The target is a bacterial IPT/TIG domain-containing protein, with the sequence: MANVRIDQNGLPKGPIFEPTSPAAHRSGVAAVDASDPADTSGAVDSVGYQDCRLDITITGTGFTSLDVQVLFWNSRQSKWFGGASRQFTSTGQHALSVEARGSIIFLKVVAFSGTSFTLGTDYSLS

The starting design is a 92-residue minibinder: SETRVLEVPPDTPPAEIVEAVRSAPERIVLRFAGKTVEVPRSRIRRAEVHVAKDKDGKPVAALFLHLVPKGGRPRVRIVQLPLSQETINRIN

In silico complex, binder last:
């Protein structure tokens, strides 16, 4: 199913040929782990999109810092390759922009400091 | 009882921590280093112990409690476990 740009009256403005993605698949839950996953199940598949925004929520009075790295799946080698890293030093809501370009991505926790905290992750493709 | 309490001294095997979480009837309480972590068992989908790094790159044990989503938002409770370096080395 192709995406179609729509004017304010709900009428098509013209064809746009993109891979189809229902609204529920354009955004969703991003899995996170401290290890490279064994496969791509649960990862974010950005096929048909250029960018991924990871919305990261950190709560807990025991939080000090979190270092994450975006991983990209290389299907030819069946391995995850490390991409951009980011450090957060405060609780709250953070956004991490990823040039996903149709790739399969995963968010890895590579380091942290603090006694206990809760990490929530969502994604949006565009 | 409804609550499983586990004391976590520095030499606690990670498998014991994971099993205590898995088998807790209604609530799991972990006690270590003057801290207490309490979570309802029903909120936990999966528990794992990983070797992660602290901000200085030093190996630390981390308990990941993968929680039941709330409002469609998945969450992971990350707890630093005060395990000895000797115990951490046996994880790898």
């Amino acid at each position: 199913m192709a995406n179609v740009r729509i004017d304010q009256n709900g009428l098509p403005k013209g064809p746009i040929f993109e891979p189809t993605s229902p609204a529920a698949h354009r955004s969703g839950v991003a899995a996170v782990d401290a290890s490279d996953p064994a496969d791509t199940s649960g990862a974010v598949d950005s096929v048909g999109y250029q960018d991924c925004r990871l919305d990261i929520t950190i709560t807990g009075t025991g939080f000090t810092s979190l270092d994450v790295q975006v991983l990209f799946w290389n299907s030819r080698q069946s391995k995850w390759f490390g991409g951009a890293s980011r450090q957060f030093t405060s609780t709250g809501q953070h956004a991490l922009s990823v040039e996903a370009r149709g790739s399969i991505i995963f968010l890895k926790v590579v380091a942290f400091s603090g006694t206990s905290f809760t990490l929530g992750t969502d994604y949006s493709l565009s | 009882s409804e609550t499983r309490v586990l004391e976590v001294p520095p030499d606690t095997p990670p498998a014991e921590i994971v099993e205590a979480v898995r088998s807790a009837p209604e609530r799991i309480v972990l006690r270590f280093a003057g801290k207490t972590v309490e979570v309802p068992r029903s909120r936990i989908r999966r528990a794992e112990v990983h070797v992660a790094k602290d901000k200085d790159g030093k190996p630390v044990a981390a308990l990941f409690l993968h929680l039941v989503p709330k409002g469609g938002r998945p969450r992971v409770r990350i707890v630093q476990l005060p395990l000895s370096q000797e115990t951490i080395n046996r994880i790898n």

The site consists mainly of two stretches of the target. One runs from a strand at V29 into a loop containing D33, A34 and S35. The other, V109 to D122, forms two strands joined by a turn at G114. The binder's sixth strand pairs with the target backbone at T115, F117 and L119, while side chains from its fourth, fifth and sixth strands gather around target F112.

All structures and outcomes here are computed predictions, and none has been confirmed by experiment. Each trial mutates the best design so far, called the reference, and is compared with it.

## Trial 1: A62V

Binder A62, in strand 5, rests against the ring of target F112, and valine adds two methyl groups to it. In predicted binding, the advantage goes to the reference.

V62 still touches F112, but binder A52 no longer does. The branched side chain probably takes up enough room to disturb the fit of its neighbour.

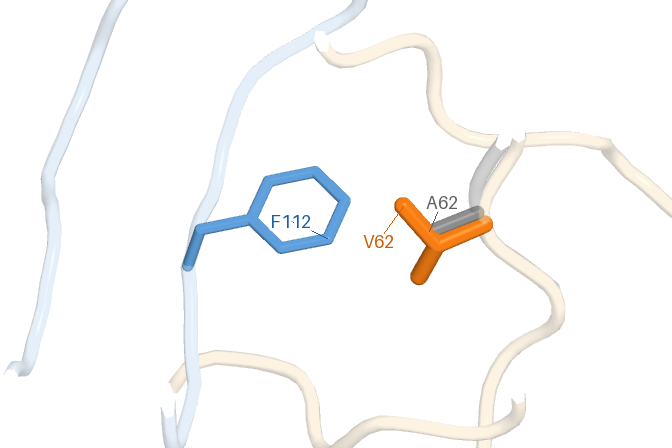
A62V beside target F112, with the old side chain in gray, the new one in orange and the target in blue. In every panel, a dashed line is a polar contact in that particular model; the description keeps to bonds found in a majority of the models.

## Trial 2: I78A

Binder I78, in strand 6, lies against target F112, F117 and L119 and shares a backbone hydrogen bond with F117. The I78A variant is predicted to lose a great deal of affinity.

Alanine keeps the hydrogen bond and the contact with F117 but cannot reach F112 or L119, and binder V60 also parts from F112. Strand pairing alone does not seem to make up for the missing hydrophobic bulk.

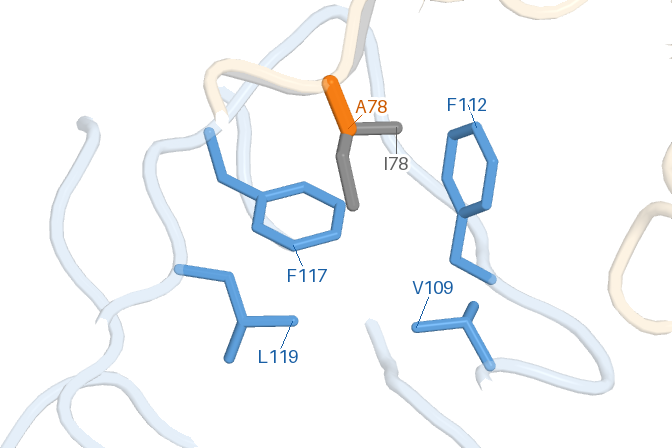
I78A with target V109, F112, F117 and L119.

## Trial 3: I78Y

The same isoleucine, seated among target F112, F117 and L119, now becomes tyrosine. In this variant, the binder's modelled hold on the target is much weaker.

No reliable bound arrangement emerges, so the new contacts are unknown. A long, rigid ring ending in a hydroxyl may be hard to accommodate in this nonpolar patch.

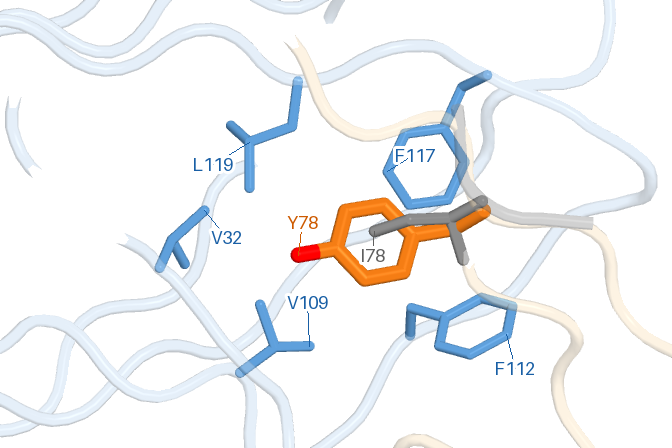
I78Y with target V32, V109, F112, F117 and L119.

## Trial 4: R77W

Binder R77, in strand 6, forms a hydrogen bond with target S116 and is replaced by tryptophan. The binding prediction for R77W is essentially no change, and the reference stays.

W77 only grazes target F117 and T118. The hydrogen bond disappears, while binder V79 comes to rest against S116. Either that bond contributes little or the new contacts offset its loss.

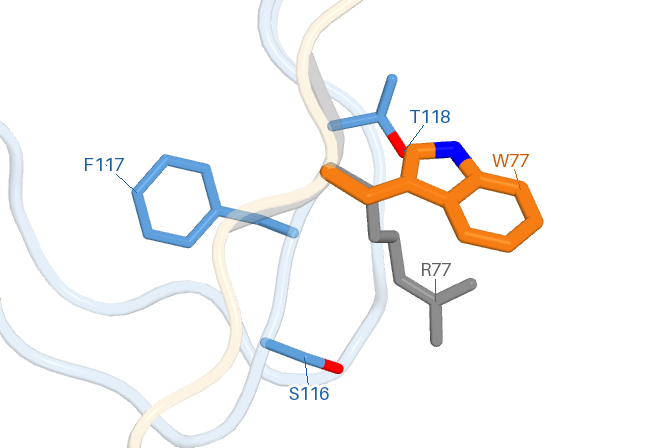
R77W beside target S116, F117 and T118.

## Trial 5: A62L

Leucine replaces binder A62, whose methyl group meets target F112. Following this mutation, computed affinity decreases relative to the reference.

L62 contacts F112, but binder A52, V60 and I78 all lose touch with that ring. Together with A62V, this suggests that position 62 must be small for the surrounding side chains to close around F112.

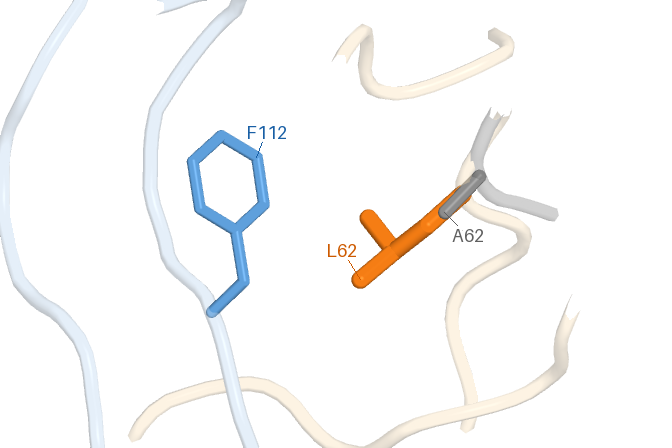
A62L beside target F112.

## Trial 6: K53Y

Binder K53, in strand 4, leans on target A111 and makes a backbone hydrogen bond with F112. Given K53Y, the variant is expected to fall short of the reference in binding.

The backbone bond survives, but the contact with A111 is gone. Lysine's flexible hydrocarbon stem can probably settle against that alanine in a way that a stiff ring cannot.

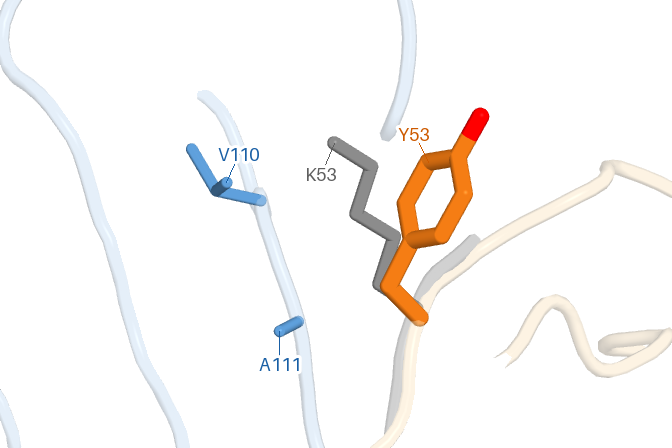
K53Y beside target V110 and A111.

## Trial 7: E48R+K55I

Binder E48, in strand 4, sits near the like charge of target D33, and binder K55, in a loop, touches target S113. The first mutation reverses a charge and the second removes one. Against the reference, predicted binding is a tie, and neither is kept.

R48 finds no stable partner on the target, and I55 only brushes target S65, F112 and S113. Placing an opposite charge near D33 thus does not guarantee a salt bridge. The two mutations may each matter little, or their effects may cancel.

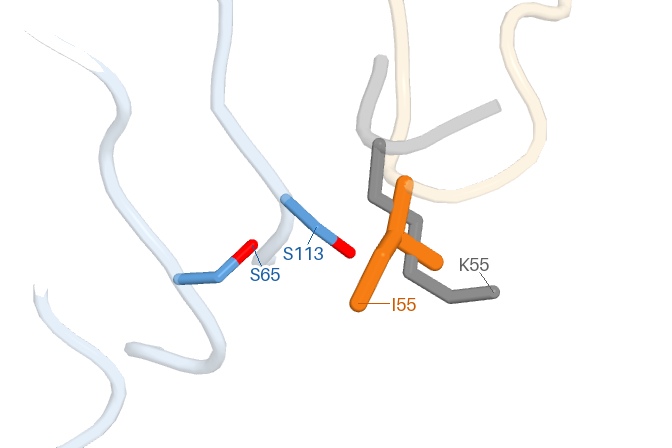
K55I with target S65 and S113.

## Trial 8: F64Y+V76E

Binder F64, in strand 5, lies against target D33, A34 and V109, while binder V76, in strand 6, pairs with the backbone of target L119. The F64Y+V76E variant loses much of its predicted affinity.

The binder can no longer be placed on the target with confidence. A hydroxyl and a carboxylate are both costly to strip of water near nonpolar residues, which may explain the result, but neither mutation is tested alone.

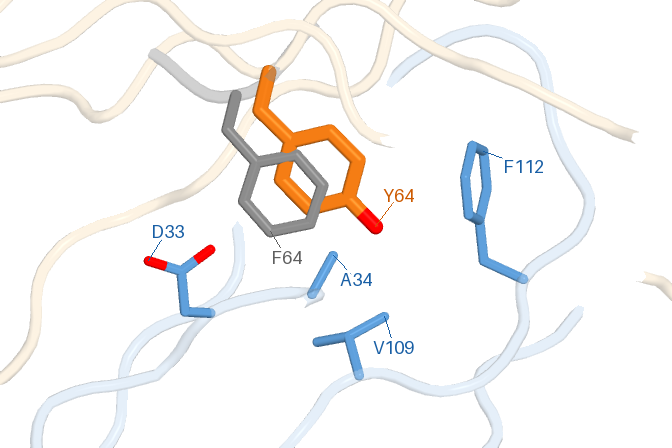
F64Y, with the variant laid onto the reference pose, beside target D33, A34, V109 and F112.

## Trial 9: K53M+K55E

Two binder lysines change: K53, which contacts target A111 and the backbone of F112, and K55, which contacts target S113. In the K53M+K55E variant, the binder's hold is predicted to be far weaker.

Its position on the target is too uncertain for contacts to be read. The pair removes two positive charges and adds a negative one, so altered charge or lost packing could be responsible, and the share of each mutation is unknown.

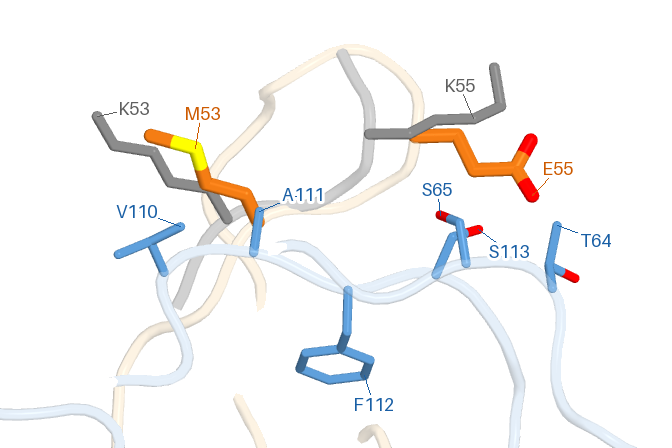
K53M+K55E, laid onto the reference pose, with target T64, S65 and V110 to S113.

## Trial 10: G72N

Binder G72 lies in a loop that makes only glancing contact with target V29. The computed verdict on binding for G72N is no appreciable change, so glycine stays.

Asparagine makes the same faint contact. The position appears too peripheral for this small polar side chain to matter.

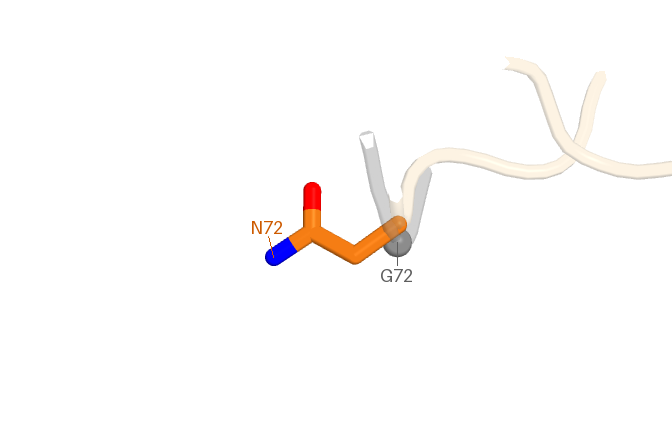
G72N, with no target residue close enough to be drawn.

## Trial 11: A52M

Binder A52, in strand 4, touches target F112 and is lengthened to methionine. Following A52M, predicted affinity increases, and the variant becomes the reference.

M52 keeps F112 and also reaches target A34, V109, V110 and A111. Nearby, binder K55 gains a hydrogen bond from its backbone to target S113, and binder Q80 gains one to the backbone of target G114. The flexible, nonpolar side chain probably fills space that alanine leaves empty between the two stretches of the site. Positions 52 and 62 face the same ring, yet only 52 seems to have room to spare.

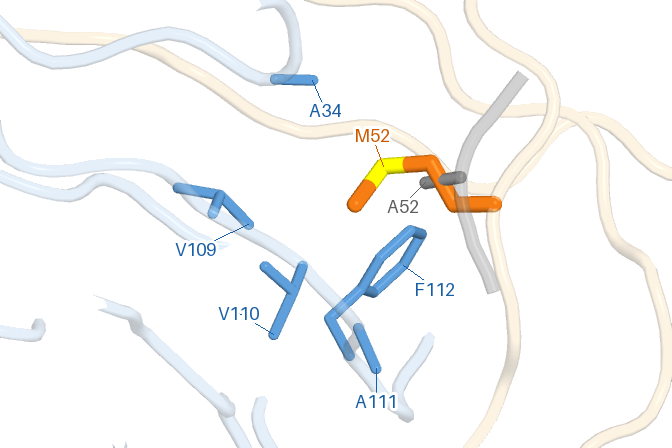
A52M among target A34, V109, V110, A111 and F112.

## Trial 12: R73G+V76W

Binder R73, in a loop, forms a salt bridge with target D122, and binder V76 bonds to the backbone of target L119. With R73G+V76W, the variant is expected to bind about as well as the reference, and it is not carried forward.

W76 retains the backbone bond and presses against target A31, V32 and L119, whereas G73 has no lasting contact. The binder also shifts, losing a salt bridge between its R46 and target D33 and the contact of its M52 with target V110. Added packing may roughly balance these losses.

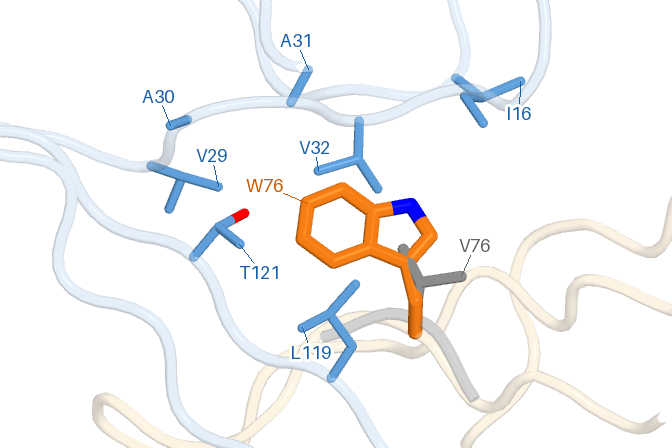
V76W, with the reference binder laid onto the new pose, among target residues including A31, V32 and L119.

## Trial 13: I78F

In the current reference, binder I78 contacts target F112 and F117 and pairs with the backbone of F117. Comparing I78F with the reference, predicted binding favors the reference by a wide margin.

F78 touches target V109, F112, F117 and L119, keeps the strand pairing and adds a backbone hydrogen bond to S116. However, binder F64 loses target V109, and the bonds from binder K55 and Q80 to target S113 and G114 disappear. The ring may gain its contacts by displacing its neighbours, although the contacts alone do not explain so large a loss.

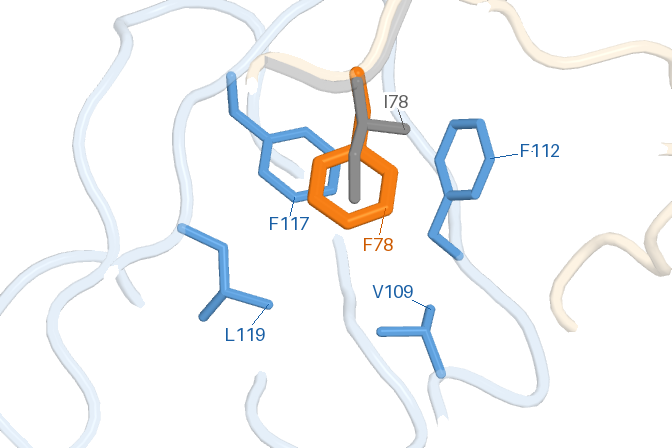
I78F with target V109, F112, F117 and L119.

## Trial 14: D54Y+P74W

Binder D54, in strand 4, skims target A111, F112 and S113, and binder P74, in strand 6, rests on target V29. The D54Y+P74W variant is predicted to gain affinity and becomes the reference, with A52M retained.

Y54 lies against target F112 and S113 and hydrogen-bonds to the backbone of G114. W74 spreads across target V29 to V32, bonds to the backbone of V32 and pairs its own backbone with T121. Binder R73 now lies along target T121 and D122, and binder V76 against target L119, though the bond from binder K55 to S113 is lost.

Both rings combine a broad surface with a hydrogen bond donor, which plausibly suits regions of small side chains and accessible backbone. The gain cannot be assigned to either mutation alone.

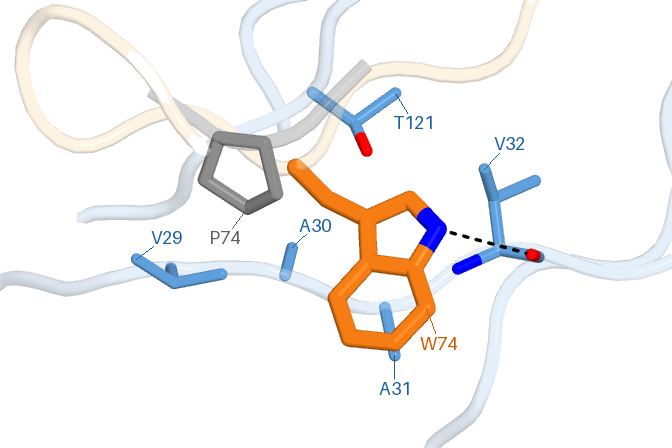
P74W with target V29, A30, A31, V32 and T121.

## Trial 15: K35E

Binder K35, in strand 3, just reaches target T115, and glutamate reverses its charge. In the K35E variant, the computed hold on the target is stronger, and the mutation joins the reference.

E35 makes the same marginal contact, and binder Y54 loses its contact with target F112. These contacts do not account for the gain, though a longer-range electrostatic effect is possible.

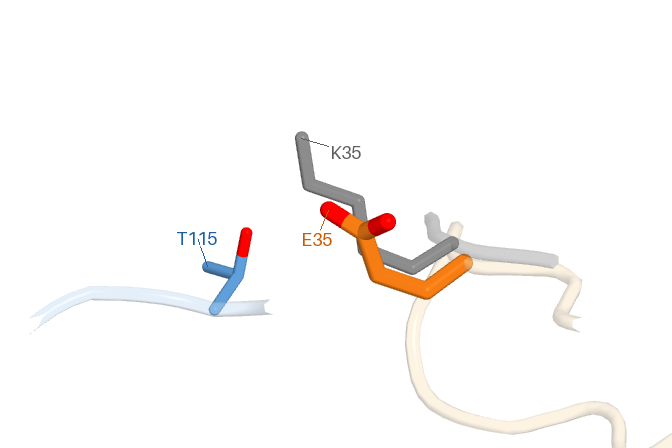
K35E beside target T115.

## Trial 16: E35N+I78N

Asparagine replaces both binder E35, on the fringe of target T115, and binder I78, which sits against target F112 and F117. The binding prediction for E35N+I78N is a large loss.

No dependable pose is found. A polar amide in the hydrophobic patch is the likelier cause, given the other results at position 78, but the change at 35 may also contribute.

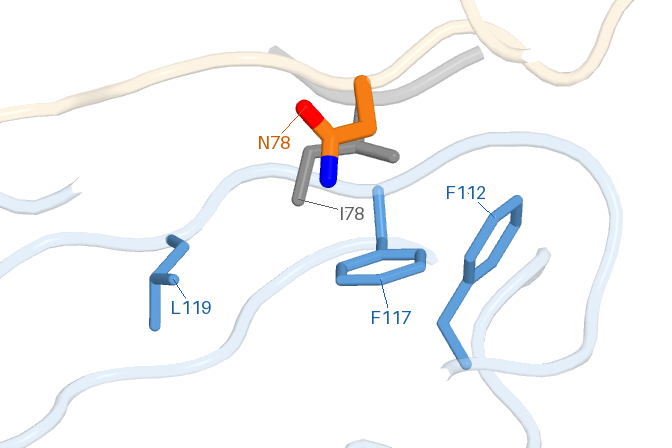
I78N, with the variant laid onto the reference pose, beside target F112, F117 and L119.

## The resulting design

The best design carries K35E+A52M+D54Y+P74W. Its interface is modelled with confidence, and it is predicted to bind far better than the starting design.

Its sequence is: SETRVLEVPPDTPPAEIVEAVRSAPERIVLRFAGETVEVPRSRIRRAEVHVMKYKDGKPVAALFLHLVPKGGRWRVRIVQLPLSQETINRIN

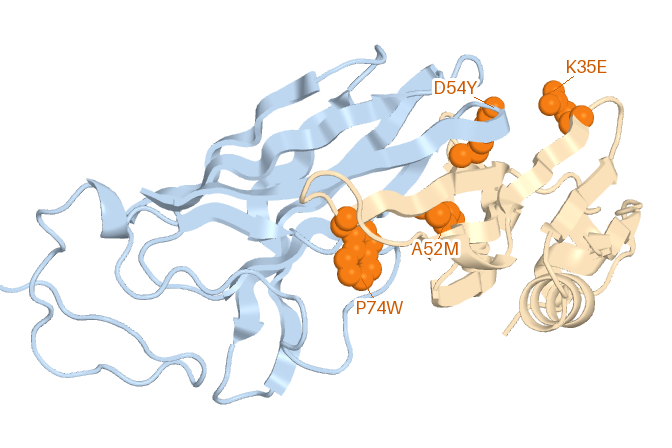
The whole final complex, with the target in pale blue, the binder in pale orange and the side chains changed by K35E+A52M+D54Y+P74W as orange spheres.

## What the target asks of a binder

The predictions favor a binder that pairs a strand with target T115 to T121, here through binder positions 74, 76, 78 and 80, and surrounds target F112 with nonpolar side chains of well-matched size. In the binder, that means isoleucine at 78, a small alanine at 62 and a long, flexible methionine at 52, supported by V60 and F64.

Around this core, they favor tyrosine at binder position 54 and tryptophan at 74, tested only as a pair, which cover target surface and hydrogen-bond to its backbone. Lysine is preferred to tyrosine at 53, and glutamate to lysine at 35, the latter for unclear reasons. The single substitutions at 72 and 77 make little difference.

The predictions argue against enlarging binder position 62, against shrinking 78 or giving it a ring, and against the combinations F64Y+V76E, K53M+K55E and E35N+I78N. Added bulk appears useful where it reaches unoccupied target surface and leaves the packing around F112 intact.